Designing a minibinder against an Hpt domain-containing protein

The target is an Hpt domain-containing protein from Uliginosibacterium.

Target sequence: MEIDLSRYLPQYFEESASCVQRLTESLEHLLQDGWDAATADAASRAAHCIKGNSGAFGFNEIGALAAELEYALRHAGRGYDTQNAAFIADCHAARQLLEKLLDARLRGLGIDAGAAQAAAIQLQRWQLQQGVCNDRA

Starting minibinder sequence: GEEERAVRELRRILERQFENVAEFLAEPDYFANEDYLANQRSSLRMKERMIDDVERRYRRSGSEILERLARLRRRNRRAFRDIERQ

Modelled complex:
Amino acid sequence: MEIDLSRYLPQYFEESASCVQRLTESLEHLLQDGWDAATADAASRAAHCIKGNSGAFGFNEIGALAAELEYALRHAGRGYDTQNAAFIADCHAARQLLEKLLDARLRGLGIDAGAAQAAAIQLQRWQLQQGVCNDRA
Amino acid sequence: GEEERAVRELRRILERQFENVAEFLAEPDYFANEDYLANQRSSLRMKERMIDDVERRYRRSGSEILERLARLRRRNRRAFRDIERQ
């Protein structure tokens, strides 16, 4: 990077951690109490923030996974997968991986790009089942 | 040069932010949440500081570099105003 972004990283990690916390709380609610559109929208908005924050720092694996999670949660209410425990479990696994990826970046460690891609592909499968495909901007 | 590359990188960073704001403006009722809006405001203020840092570092550069930074600043301030209107 030609720009020294290190002075902005603490704010990025603080804000991203807050978003992950809200995402975690929302997904736990969906797992425990069942589908709720307002809670799913809150989870999707939290993922949107992580996507936006990550793009500025070139953390593309984090941003791409957050984007897939955002899209999956936002569009799930149009199909039957909202009551499928496997869908919510995949969303929660993606959230756990986002947390691990953020921690790796915070510590300056390498990231598991293969795991990030696999989780994103798994979420994309749910979109295909609902008939929602590549009409995203 | 170094200043040209820095401005290109800053533009890349800001354009990703502008894309995020455009998504918000397309569906403001969906995204209108105080936590989300506070996060977006904080991110845009961070981008303002990035512009300030690049401008300070390359203040001795020719007017073309400074005009490109001024254009990015105007776009960032417009994005901030657009969010405030919601």

Every structure and every change in binding described here is computed rather than measured.

Does the D53T variant still hold onto the target as well as the starting design?

Prediction: No, it holds on less well. Asp53, in the binder's third helix, forms a salt bridge with target Arg7 and a hydrogen bond with target Tyr8. Threonine keeps the hydrogen bond and rests against target Ile3, but has no charge to offer the arginine, which probably explains the loss. The starting design remains the parent sequence, on which new variants are built.

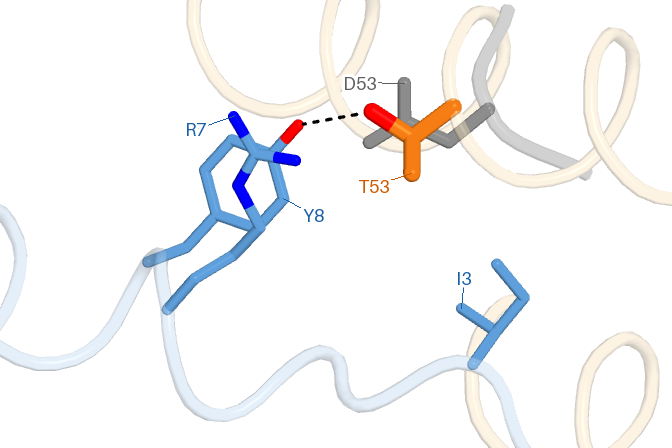
D53T beside target Ile3, Arg7 and Tyr8, with the old side chain in gray, the new one in orange and target residues in blue. Here and below, any dashes link polar atoms that lie close in one sampled model; some don't hold up in repeat predictions, and the text doesn't count them.

Would you expect R5E+M50Y to help this binder engage the target?

Prediction: No, it should greatly hinder engagement. In the binder's first helix, Arg5 pairs with target Glu2, and glutamate turns that attraction into a meeting of negative charges. In the third helix, Tyr50 keeps methionine's contacts with target Leu5 and Tyr8 and reaches Ala56, but a backbone hydrogen bond to Tyr8 disappears. Either swap could be responsible.

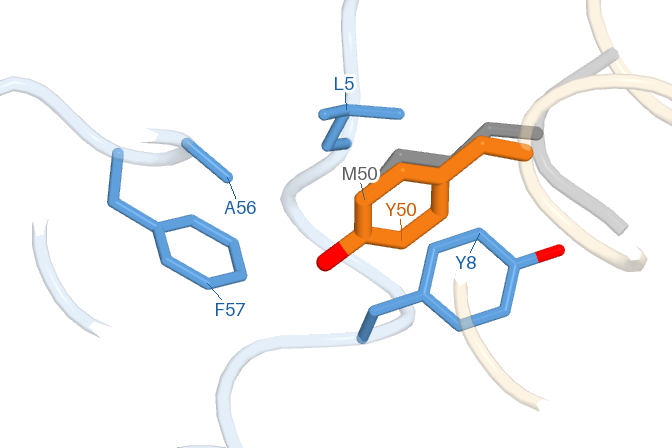
M50Y with target Leu5, Tyr8, Ala56 and Phe57.

Would trading the parent sequence for the M46H variant improve binding?

Prediction: No, it is a large setback. Binder Met46, in the third helix, nestles against target Tyr8, Gln11 and Phe57. Histidine is more polar and less flexible, so it may suit this partly aromatic patch poorly, though the variant cannot be placed reliably enough to tell.

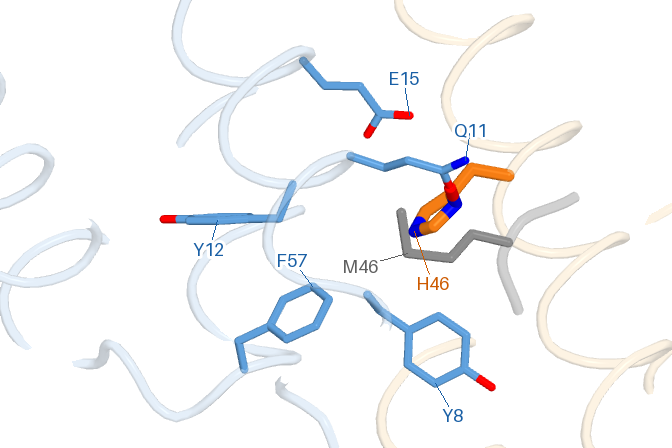
M46H among target Tyr8, Gln11, Tyr12, Glu15 and Phe57.

Does R49Q leave binding better or worse than it is with the parent sequence?

Prediction: Neither; binding looks about equal. Arg49, in the binder's third helix, hydrogen-bonds to target Gln11 and, through its backbone, to Tyr8. Glutamine only grazes that tyrosine, suggesting these bonds add little overall. The swap is not kept.

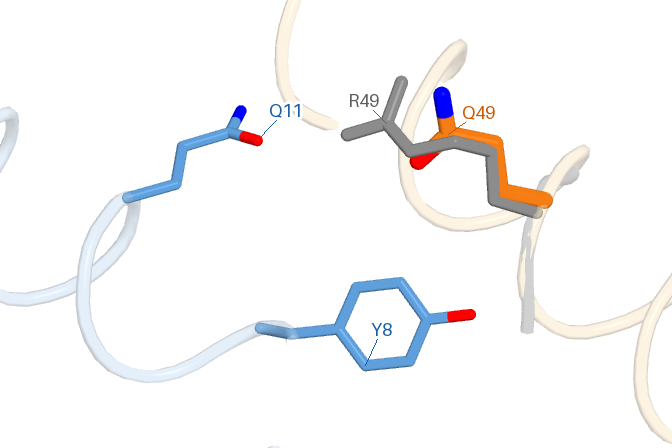
R49Q next to target Tyr8 and Gln11.

Claim: the N39Y variant is a better binder than the parent sequence. Agree or disagree?

Prediction: Agree, it binds better. Asn39, in the binder's third helix, touches only target Cys49. Tyrosine lies against both Cys49 and Asn53 of the target, hydrogen-bonding to their backbones and to the asparagine's side chain. Its longer reach and polar tip plausibly account for the gain. N39Y joins the parent sequence.

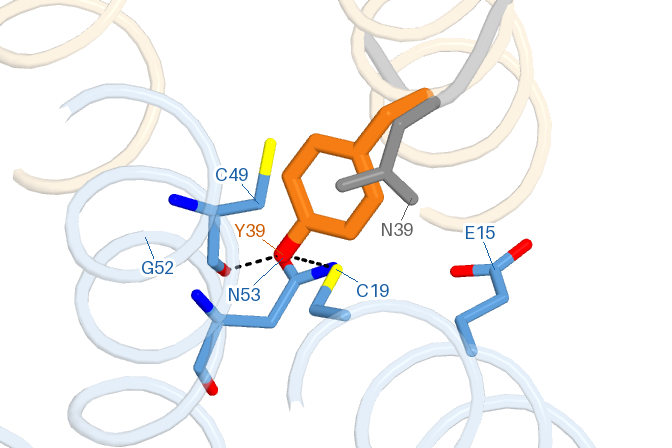
N39Y with target Glu15, Cys19, Cys49, Gly52 and Asn53.

Would you expect Y36V to loosen this binder's hold on the target?

Prediction: No, it tightens it. Binder Tyr36, in the third helix, sits against target His48 and Cys49 and hydrogen-bonds to the histidine. Valine leans on target Arg45 instead, and binder Ser42 loses a backbone hydrogen bond to target Gln11. These contacts do not explain the gain, although a smaller residue may fit better beside the binder's new Tyr39. Y36V is carried forward.

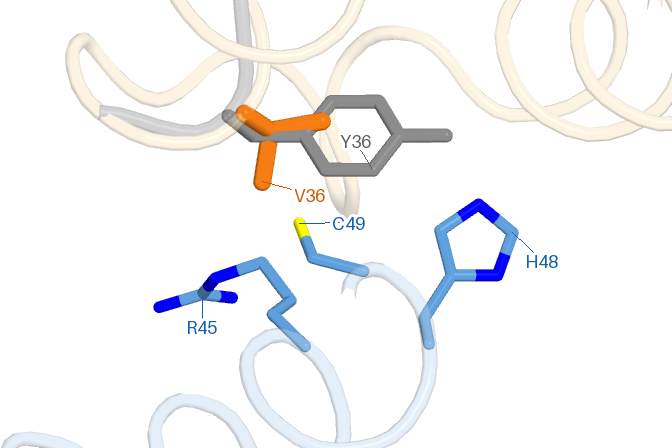
Y36V beside target Arg45, His48 and Cys49.

Does the Y39K variant still hold onto the target as well as the parent sequence?

Prediction: No, its hold is weaker. Lysine stretches along target Glu15, Cys19 and Cys49, but makes none of the hydrogen bonds that binder Tyr39 forms with target Cys49 and Asn53. Length alone does not seem to be enough here.

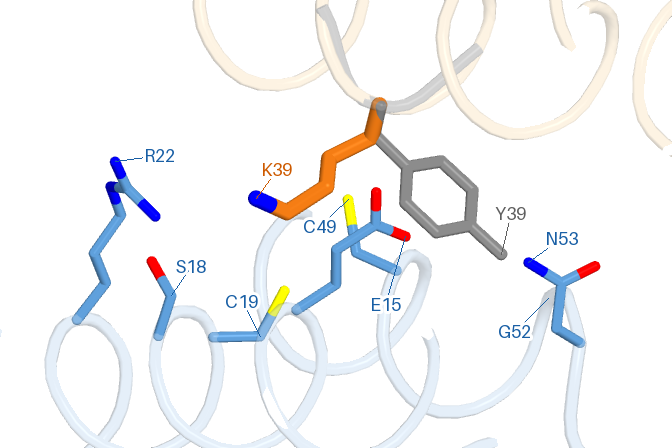
Y39K amid target residues including Glu15, Cys19, Cys49 and Asn53.

Would you expect E9K to help the binder engage its target?

Prediction: No, engagement seems unaffected. Glu9, in the binder's first helix, touches target Met1 and Ile3 and hydrogen-bonds to the target backbone at Glu2 and Ile3. Lysine retains only the Ile3 contact, so neither the negative charge nor those bonds appear essential. The parent sequence keeps Glu9.

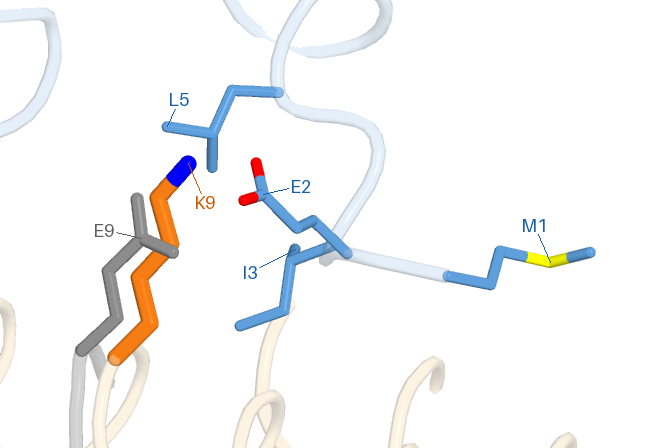
E9K near target Met1, Glu2, Ile3 and Leu5.

Would moving to the Y30M+D35G variant improve binding?

Prediction: No, it is a major setback. Tyr30, in the binder's second helix, lies against target Asp41, Arg45 and Arg74, with hydrogen bonds to Ser44 and Arg45. Methionine merely touches that last residue. In the binder's third helix, glycine removes Asp35's salt bridge to target Arg22 and may also destabilize the helix. The cost cannot be assigned to either swap alone.

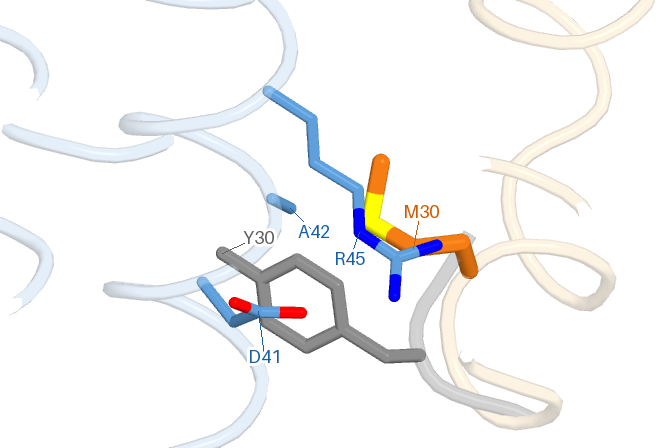
Y30M with target Asp41, Ala42 and Arg45, the old binder overlaid on the new pose.

Does M46H leave binding better or worse, now that the parent sequence carries Y36V+N39Y?

Prediction: Much worse. Binder Met46 rests on target Tyr8 and Gln11 in this background, and the histidine variant again yields no trustworthy arrangement. Seeing the same result in both backgrounds strengthens the case for a flexible, nonpolar side chain here.

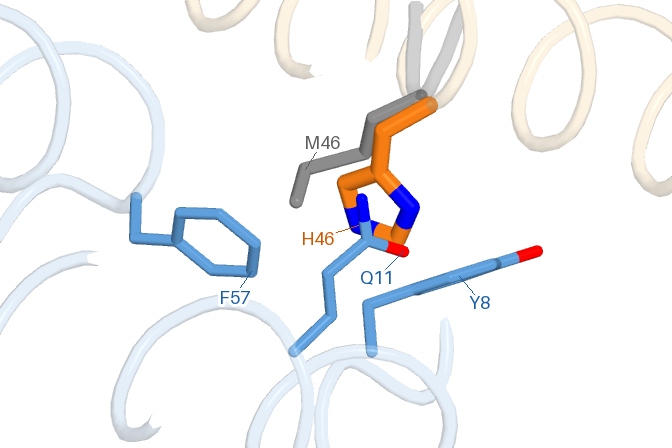
M46H with target Tyr8, Gln11 and Phe57.

Claim: the E27Q+Y30D variant binds better than the parent sequence. Agree or disagree?

Prediction: Disagree; it binds worse. Glu27, in a binder loop, forms a salt bridge with target Arg74, while neutral glutamine settles against target Arg45. Binder Asp30 makes no lasting contact where tyrosine had both packing and hydrogen bonds. Both losses may contribute.

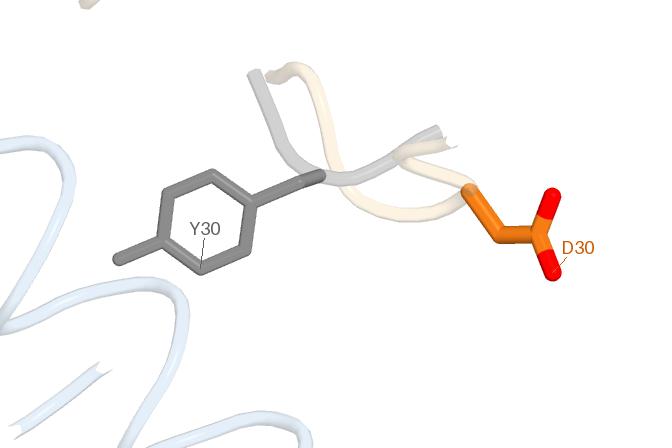
Y30D with the old binder overlaid on the new pose and no target residue near enough to draw.

Would you expect E9L to loosen the binder's hold?

Prediction: Yes, it loosens. Leucine keeps glutamate's contacts with target Met1 and Ile3 but loses its hydrogen bonds to the target backbone. Lysine loses those too at no apparent cost, so they are not a sufficient explanation. Farther away, binder Tyr39 loses hydrogen bonds to target Cys49 and Asn53, but the cause remains unclear.

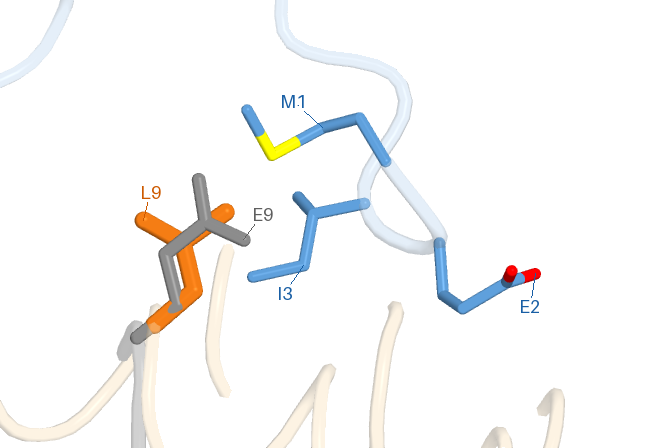
E9L beside target Met1, Glu2 and Ile3.

Does the D53E variant hold onto the target as well as the parent sequence does?

Prediction: No, it holds less firmly. Glutamate preserves the charge of binder Asp53 and its hydrogen bond to target Tyr8, yet the salt bridge to target Arg7 is gone. The extra carbon probably puts the charge in a less useful place.

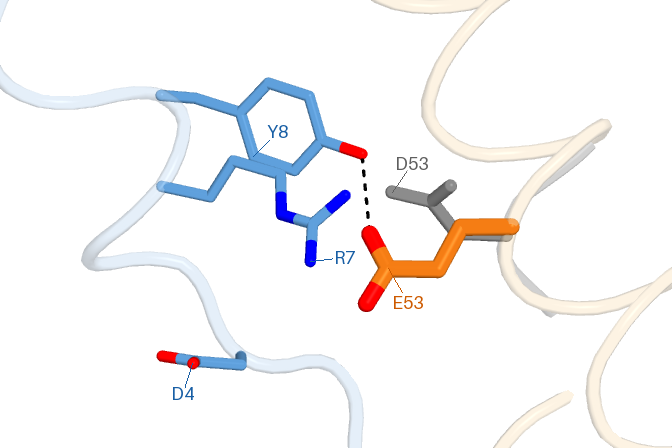
D53E with target Asp4, Arg7 and Tyr8.

Would you expect E27L to help this binder engage the target?

Prediction: No, it should hinder engagement severely. Leucine only brushes target Arg74, the salt-bridge partner of binder Glu27, and binder Tyr30 loses its backbone hydrogen bond to target Arg45. The charge pair may help anchor this whole stretch of the binder.

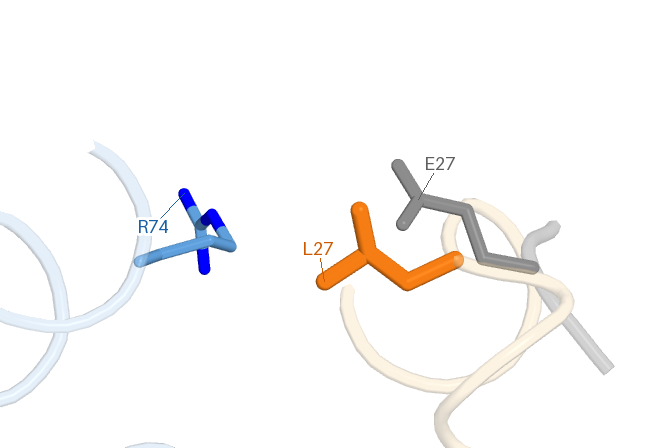
E27L next to target Arg74.

Would replacing the parent sequence with the E9D+Y39E variant improve binding?

Prediction: No, it is a setback. Binder Asp9 keeps most of glutamate's contacts but loses the hydrogen bond to the backbone of target Ile3. Binder Glu39 touches target Cys49 without tyrosine's hydrogen bonds, and binder Ser43 and Lys47 also let go of target Asn53. That thinner network may matter, though neither swap is tested alone.

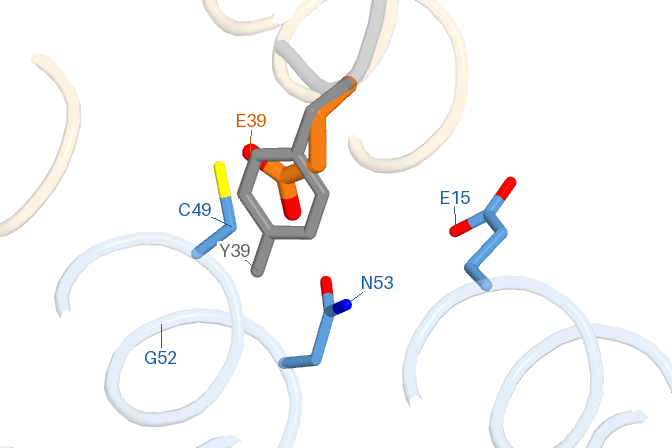
Y39E with target Glu15, Cys49, Gly52 and Asn53.

Does E9K+Y39N bind the target better or worse than the parent sequence?

Prediction: Neither; the two look about equal. Binder Lys9 again touches only target Ile3. Binder Asn39 gives up tyrosine's bonds to the target backbone, but contacts target Cys49 and, unlike in the starting design, hydrogen-bonds to target Asn53. Tyrosine's earlier advantage may therefore depend on the surrounding sequence. Neither swap is kept.

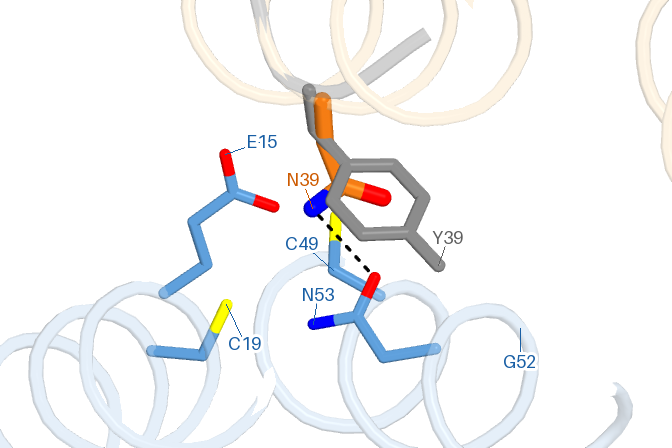
Y39N among target Glu15, Cys19, Cys49, Gly52 and Asn53.

Claim: the D53Y variant is a better binder than the parent sequence. Agree or disagree?

Prediction: Disagree; it binds less well. Tyrosine spreads across target Ile3, Leu5 and Arg7 and hydrogen-bonds to the arginine, giving up aspartate's salt bridge and its bond to target Tyr8. Threonine, glutamate and tyrosine all lose that salt bridge, making it the likeliest common explanation.

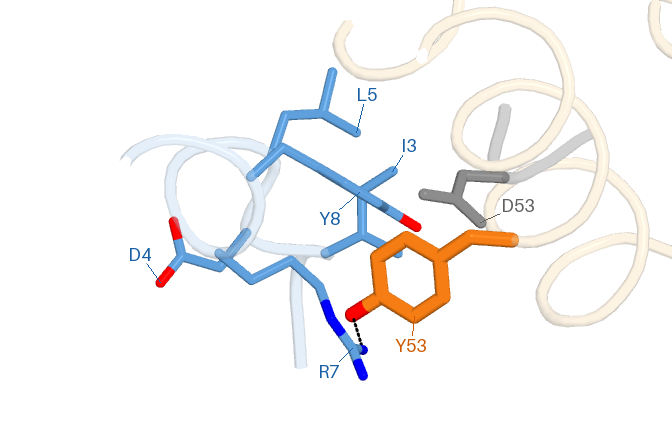
D53Y with target Ile3, Asp4, Leu5, Arg7 and Tyr8.

Would you expect I13L+Y30N to loosen this binder's hold on the target?

Prediction: Yes, it loosens greatly. Ile13, in the binder's first helix, fits against target Leu5 and Ala56, while binder Tyr30 covers the patch around target Arg45. Leucine changes the branching at one site and asparagine removes the ring at the other. The variant's placement is too uncertain to reveal new contacts or say which swap matters.

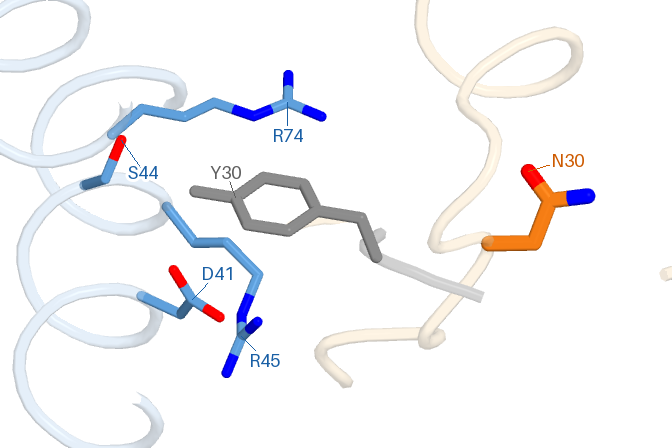
Y30N with target Asp41, Ser44, Arg45 and Arg74, the variant overlaid on the earlier design's pose.

Does the E9H+N33D variant still hold onto the target as well as the parent sequence?

Prediction: Yes, and even better. Binder His9 lies against target Glu2, Ile3 and Leu5, keeping glutamate's hydrogen bond to the Ile3 backbone. In a binder loop, Asp33 retains asparagine's contact with target Arg45 and adds a salt bridge to it. Meanwhile, binder Arg12 takes over from Arg5 as the partner of target Glu2. Either swap could supply the gain, and both are kept.

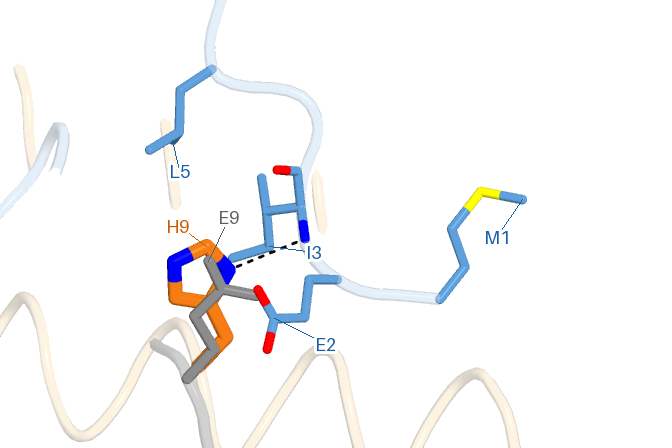
E9H beside target Met1, Glu2, Ile3 and Leu5.

The best design overall carries E9H+N33D+Y36V+N39Y and is predicted to bind far better than the starting design, with a confidently modelled interface.

Final sequence: GEEERAVRHLRRILERQFENVAEFLAEPDYFADEDVLAYQRSSLRMKERMIDDVERRYRRSGSEILERLARLRRRNRRAFRDIERQ

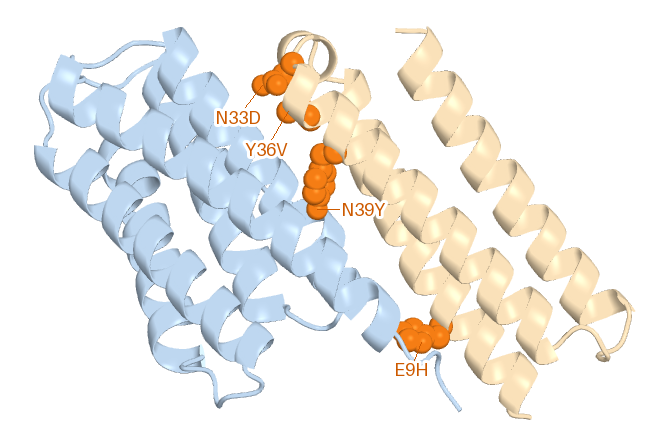
The whole final complex, with the target in pale blue, the binder in pale orange and side chains that differ from the start as orange spheres.

What does this target want from a binder? The predictions favor well-placed acidic side chains opposite its arginines. The clearest cases are binder Glu27 facing target Arg74 and binder Asp53 facing target Arg7, where even glutamate falls short. Binder Asp33 and Asp35 follow the same pattern with target Arg45 and Arg22, although their evidence comes from paired swaps.

For packing, the predictions favor flexible, nonpolar methionine at binder position 46, against target Tyr8 and Phe57, and compact valine over tyrosine at position 36. Binder Tyr30 also looks worth keeping, since every variant lacking it fares worse, though each carries another swap. Binder position 39 does best with a neutral side chain that can hydrogen-bond to target Asn53, as tyrosine does and asparagine sometimes can. Position 9 accepts polar residues of either charge, with histidine in the best design.

The predictions argue against histidine at binder position 46, leucine at 9 or 27, charged residues at 39, and giving up the salt bridge at 53 for extra packing.